A helical minibinder against a MarR family regulator

The target was a DNA-binding transcriptional regulator of the MarR family from Actinomycetes, or possibly one domain of it.

Target sequence: MVSWQDSLQRRAWRPYIEASLLLETRLDEDLRASAGLSLMDYHVLLVLSESPAHRSRMGELAARMVFSPSRLTYQVKVMERRGWVLRQASPDDRRVNYAVLTATGLEALRAADHHHVETVQRLFTDDLDEHELHVLARVFTRLQGRLHDSRGQAVDESAASQTTEQDGNR

Starting binder sequence: DRRERERESAERAIEARARFMLRQFNDLAEVADDSEDDIEYLGEFLPEMISYILSLIIFFFSN

The site was mostly helical. One stretch of the target, from W4 to R32, set hydrophobic L21 and L22 among charged side chains. Beyond L39 and M40, a second stretch offered R71, Y74, Q75, K77, V78 and R81. The 63-residue binder reached both stretches with its first helix and added contacts from its second. All structures and outcomes here were computed rather than measured, so every statement about binding is a prediction. Each step mutated the baseline, the best design up to that point.

The first step changed R to Q at position 3, A to N at 10 and F to Y at 45, and predicted affinity decreased. On the first helix, the asparagine hydrogen-bonded to target R14, which alanine had only grazed. On the second, the tyrosine settled against target R71. Position 3 had no lasting contact either way. These apparent gains did not explain the result, and the starting design remained the baseline.

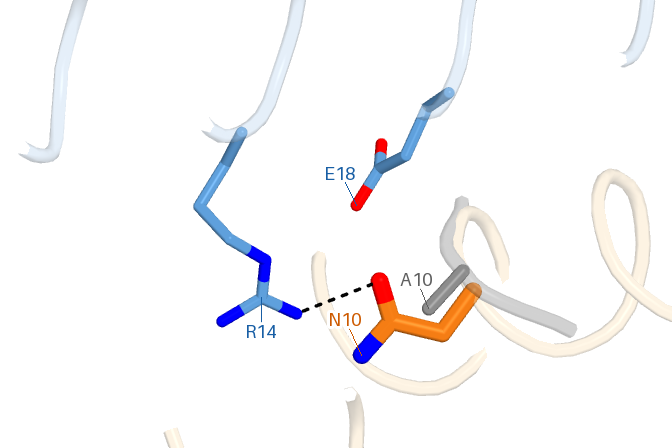
A to N at binder position 10 beside target R14 and E18, with the old side chain gray, the new one orange and target residues blue. The close-ups each come from a single predicted structure, whose polar contacts are dashed; a bond that most other predictions lack is treated as absent in the text.

Changing S to R at position 9, L to Y at 28, Y to F at 41 and F to L at 60 was predicted to improve binding. Leucine 28, on the first helix, had rested only on target Y74, whereas tyrosine lay against R71, Y74, Q75 and V78 and hydrogen-bonded to R71 and Q75. A ring with a polar tip plausibly suited this mixed surface. Binder F41 extended its packing from target Y74 to S70 and R71. Position 9 lost a hydrogen bond to target E18, and position 60 traded some packing for a backbone hydrogen bond to target R14. No mutation could be credited alone, and all four entered the baseline.

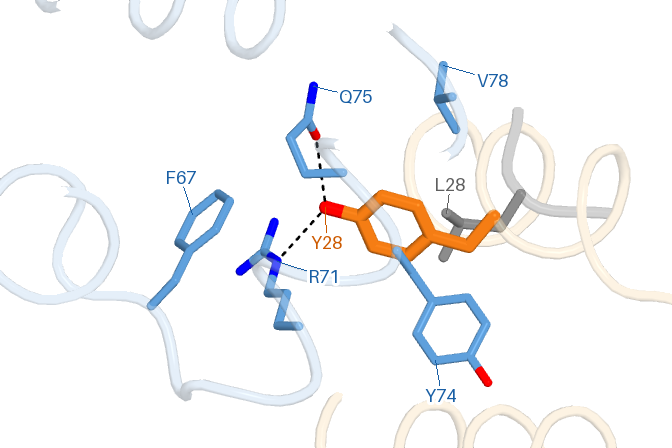
L to Y at binder position 28, with target F67, R71, Y74, Q75 and V78.

With R to G at position 9, A to M at 16, F to Q at 41 and F to L at 59, the design came out behind in the prediction. Glutamine 41 hydrogen-bonded to target Y74 but no longer covered S70 and R71, and methionine 16 lacked the backbone hydrogen bond to target T25. Those losses, perhaps with glycine loosening the helix, may have outweighed the new contact of leucine 59 with target I17.

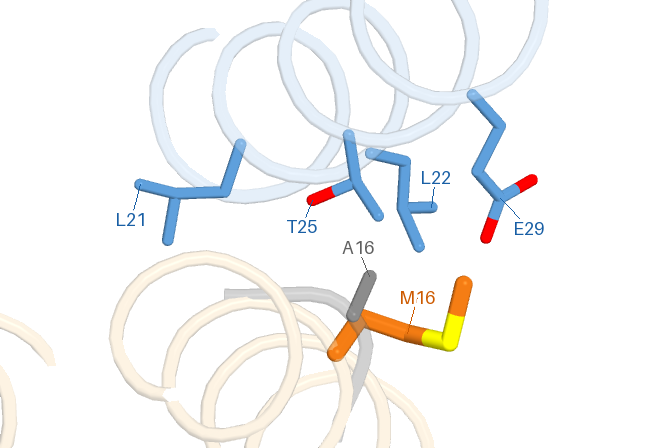
A to M at binder position 16, with target L21, L22, T25 and E29.

Next came Y to T at position 28, D to I at 38 and F to A at 41, which lowered predicted affinity. The small replacements for the two rings reached only target Y74. Isoleucine 38, on the second helix, could supply neither the aspartate's hydrogen bond to target Y74 nor its salt bridge to K77. The binder's hold on this patch had probably become too sparse.

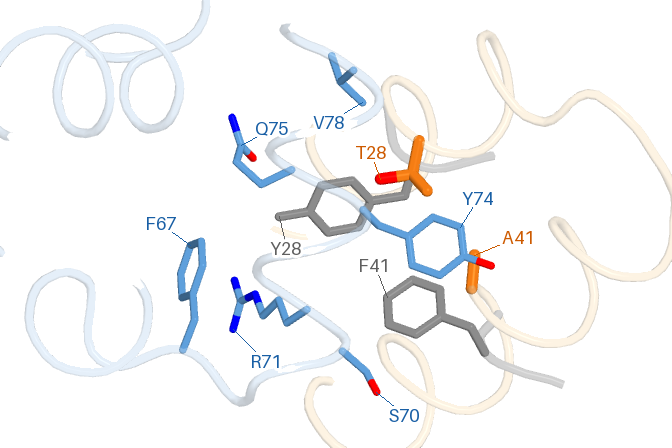
Y to T at binder position 28 and F to A at 41, with target S70, R71, Y74, Q75 and V78.

The combination of A to G at position 13, Q to L at 24, Y to F at 52 and N to Y at 63 was predicted to impair binding. Alanine 13 had fitted against target E18 and L21, which glycine, lacking the methyl group, hardly reached. At the binder's tail, position 63 kept its backbone hydrogen bond to target R10 but lost the one to W4. Either loss could have mattered. Position 24 still met target M40, and position 52 had been marginal already.

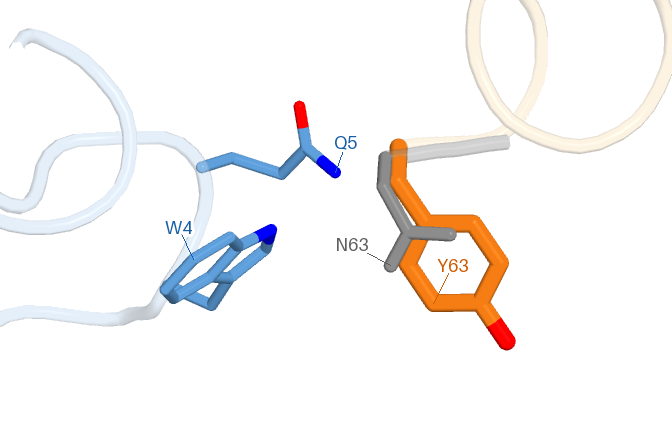
N to Y at binder position 63, with target W4 and Q5.

After Q to M at position 24, Y to R at 28 and F to V at 59, predicted affinity decreased sharply. The old residues had touched target M40, the Y74 patch and W13, respectively. The variant could not be placed reliably, so its contacts were unknown. One possibility was that arginine 28 was repelled by target R71, the tyrosine's former hydrogen-bond partner.

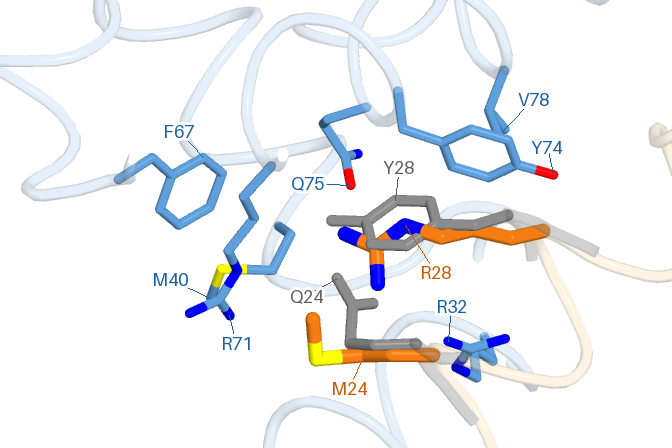
Y to R at binder position 28 and Q to M at 24, with target M40, R71, Y74 and Q75.

A step combining E to S at position 6, R to K at 9, F to Y at 20 and R to P at 23 came out far behind in the prediction. Again, no trustworthy bound arrangement emerged. The mutations removed the charges that had paired with target R10 and E29, and altered the ring lying on target E24, T25, D28 and L39. Proline, which cannot donate a backbone hydrogen bond, may also have disrupted the first helix.

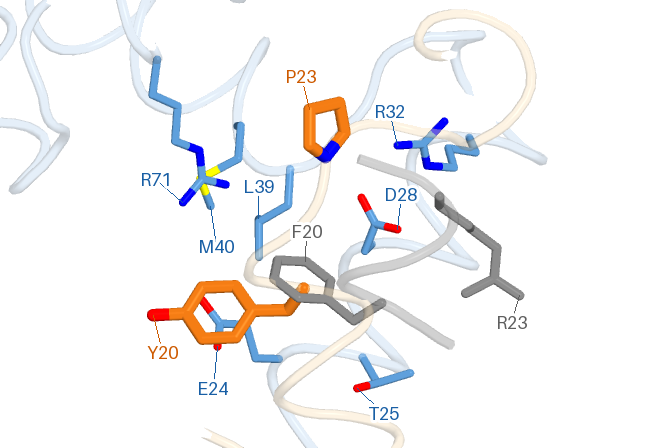
F to Y at binder position 20 and R to P at 23, laid onto the baseline's pose, with target E24, T25, D28 and R32.

Mutating R to Y at positions 12 and 17, Y to E at 28 and D to H at 38 decreased predicted affinity. Tyrosine 12 gained a hydrogen bond to target R26, and glutamate 28 paired with target R71. However, position 28 no longer reached target Q75, position 17 lost its salt bridge to target E24, and position 38 let go of target Y74 and K77. The new polar pairings apparently did not cover these losses.

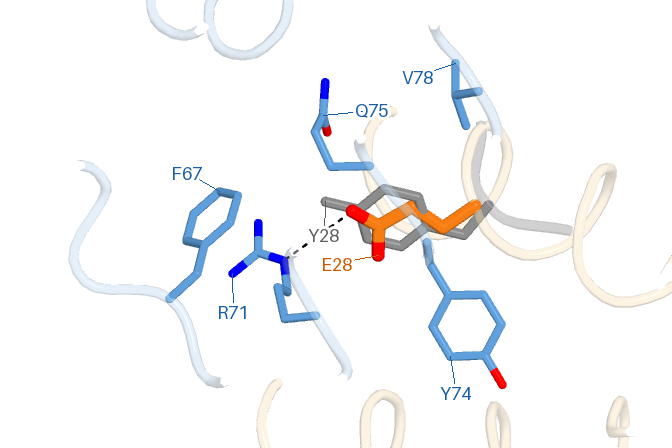
Y to E at binder position 28, with target R71, Y74, Q75 and V78.

Mutating R to A at position 12, R to Q at 17, R to N at 23 and F to E at 59 increased predicted affinity. Salt bridges to target E24 and E29 disappeared and contact with W13 faded, so the contacts offered only a partial explanation. Arginine 23 had sat near the positive charge of target R32, and asparagine kept that packing without the repulsion. A less positive binder might also have suited this arginine-rich site. All four mutations were carried forward.

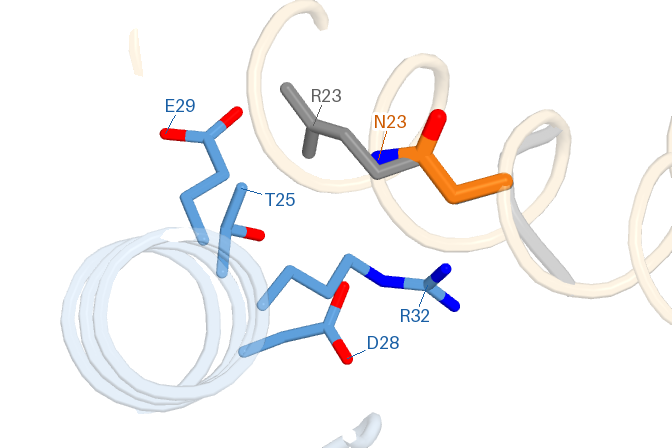
R to N at binder position 23, with target T25, D28, E29 and R32.

On this baseline, A to P at position 10, A to N at 12, F to L at 20 and Y to M at 28 were predicted to impair binding severely. Leucine 20 fell short of target M40. Methionine 28 still lay on target R71 and Y74, but without the tyrosine's hydrogen bonds or its reach to Q75 and V78. The salt bridge from binder E6 to target R10 also vanished, possibly because proline distorted the helix nearby.

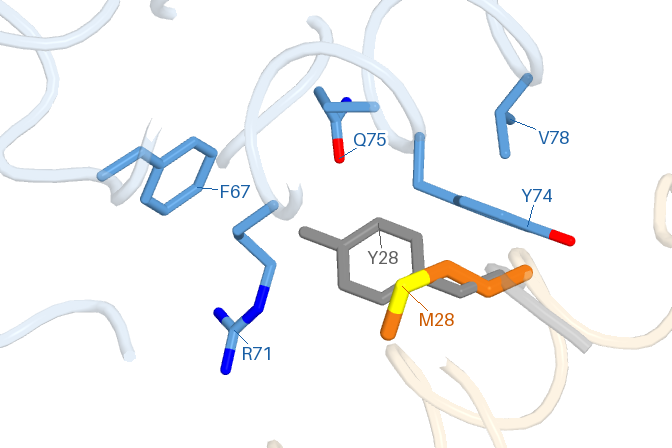
Y to M at binder position 28, with target R71, Y74, Q75 and V78.

The mutations R to Y at position 9, R to Q at 19, D to N at 37 and F to M at 45 left predicted affinity about level. Position 19 gave up its salt bridge to target E29, position 37 its backbone hydrogen bond to target Y74, and position 45 its contact with target R71. These interactions seemed dispensable in this setting, and the baseline was kept.

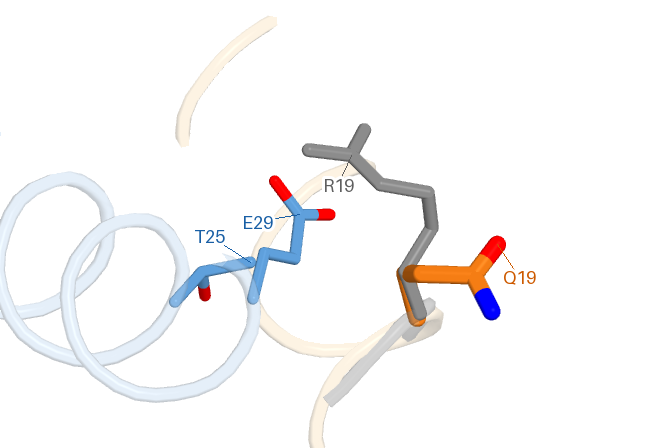
R to Q at binder position 19, with target T25 and E29.

With D to E at position 37, E to Q at 40 and G to S at 43, all on the second helix, the design came out ahead in the prediction. The contacts did not show why: position 37 lost its backbone hydrogen bond to target Y74, and the others had no steady partner before or after. Replacing a flexible glycine may have steadied the helix. This variant became the baseline.

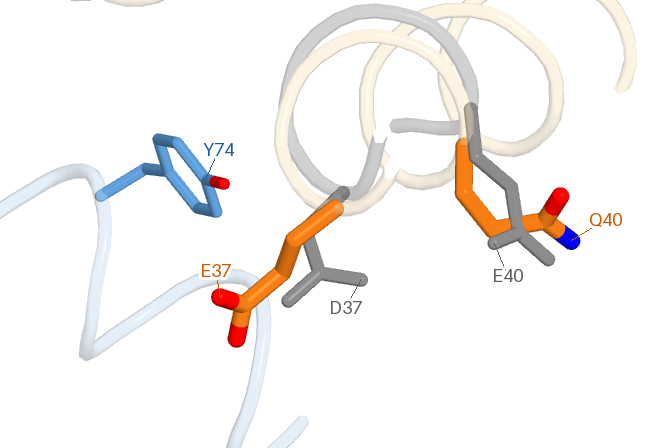
D to E at binder position 37 and E to Q at 40, with target Y74.

Changing E to K at position 6, A to I at 10, N to M at 23 and L to I at 60 reduced predicted affinity. Lysine 6 put a positive charge beside target R10 where glutamate had formed a salt bridge, a likely penalty. Isoleucine 10 gained packing against target E18 while isoleucine 60 lost it, and position 23 stayed on target R32.

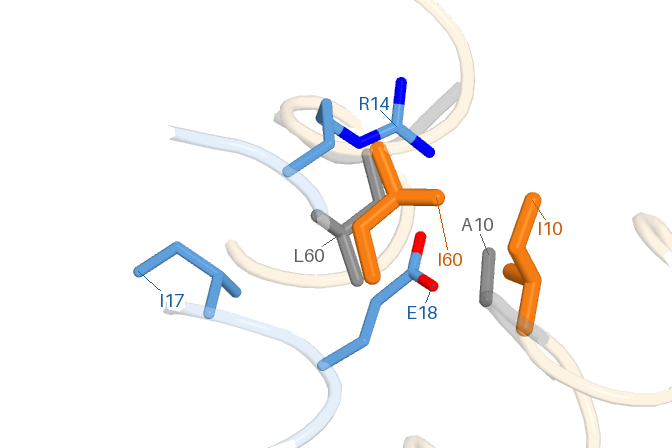
L to I at binder position 60 and A to I at 10, with target R14, I17 and E18.

The variant with R to F at position 9, A to E at 13, Y to F at 28 and E to N at 30 fell far behind in the prediction. Phenylalanine 28 covered the same residues as tyrosine but, without the hydroxyl, made no hydrogen bonds to target R71 and Q75. Glutamate 13 pressed an acid against target E18, L21 and L22, an acidic and oily neighborhood. Either mutation could have been costly, while positions 9 and 30 remained peripheral.

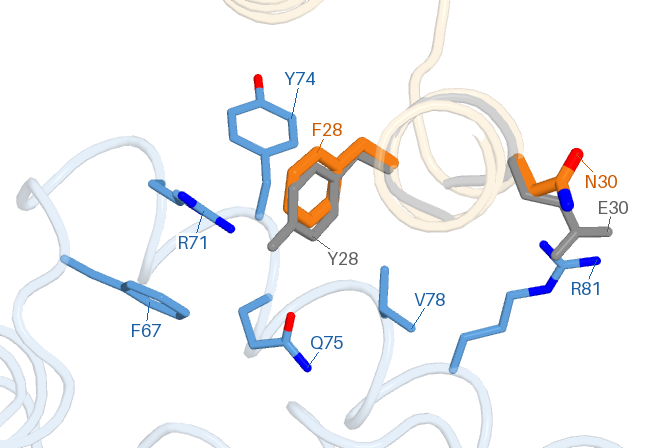
Y to F at binder position 28 and E to N at 30, with target R71, Y74, Q75 and R81.

Together, A to M at position 16, F to Y at 20 and E to F at 30 produced a large decrease in predicted affinity. Methionine kept the alanine's contacts and added target R26, tyrosine 20 lost target M40, and phenylalanine 30 found no stable partner. Such modest shifts hardly explained the size of the effect, although crowding at 16 or a poorly accommodated hydroxyl at 20 was conceivable.

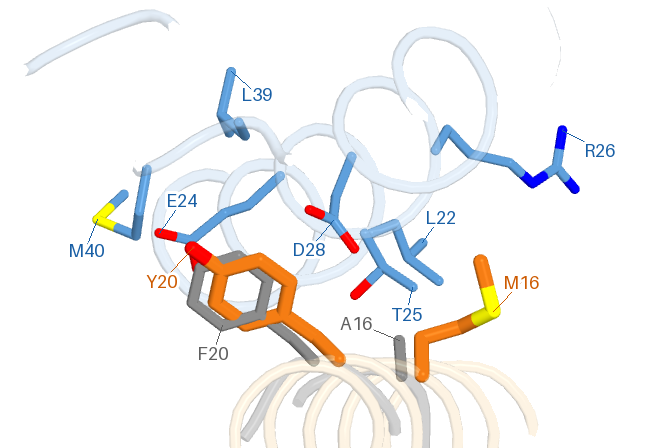
F to Y at binder position 20 and A to M at 16, with target L22, T25, R26, D28 and M40.

A step of R to I at position 9, E to N at 30, V to F at 31 and F to N at 45 was predicted to impair binding. The larger residue at 31 reached target R82 but left K77, and position 45 lost target R71. Binder Y28 stopped packing against target R71 and V78, and binder D38 lost its hydrogen bond to target Y74. The added bulk may have unsettled this patch, outweighing gains such as the contact of isoleucine 9 with target E18.

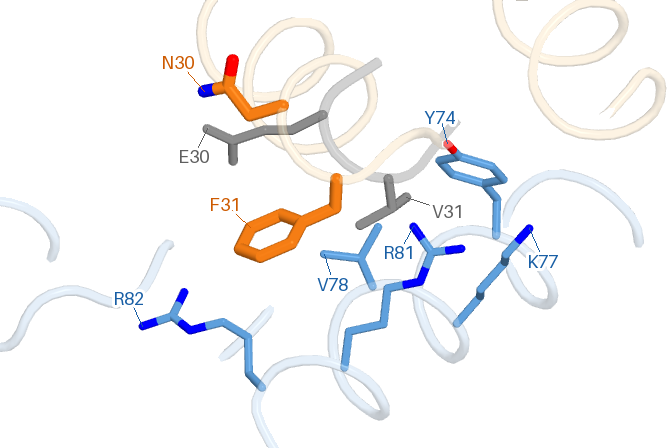
V to F at binder position 31 and E to N at 30, with target K77, V78, R81 and R82.

The best design overall came from the twelfth step and also carried the mutations of the second and ninth. It came out far ahead of the start in the prediction, with a confidently modeled interface.

Final binder sequence: DRRERERERAEAAIEAQARFMLNQFNDYAEVADDSEEDIQFLSEFLPEMISYILSLIIELFSN

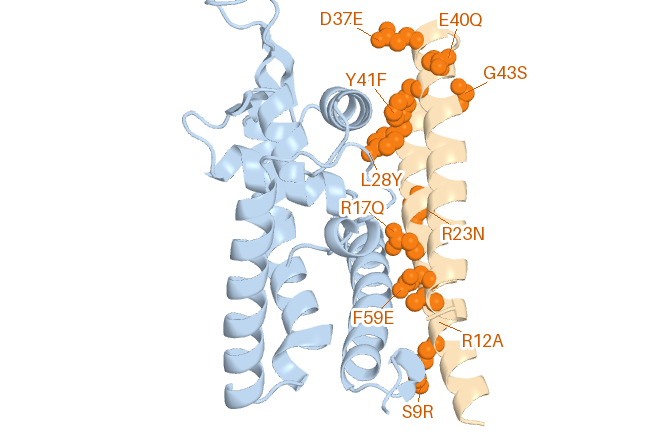
The final complex, with the target pale blue, the binder pale orange and side chains that differ from the start as orange spheres.

The predictions favored a binder that enclosed target Y74 and its neighbors, using tyrosine at 28 for both packing and hydrogen bonds, phenylalanine at 41, compact valine at 31 and aspartate at 38 opposite target K77. Every variant that replaced tyrosine 28 fell behind, though always with other mutations present. Along the first helix they favored alanines at 13 and 16 against the target's leucines, phenylalanine at 20, a neutral residue at 23, and acids at 6 and 27 facing target R10 and R32, although position 27 was never varied. Binder L60 and N63 added backbone hydrogen bonds near the start of the target chain. As far as grouped mutations could show, the predictions disfavored proline or glycine in the first helix, positive charge beside target arginines, smaller replacements for the rings at 20, 28 and 41, and extra bulk at 13, 16 or 31.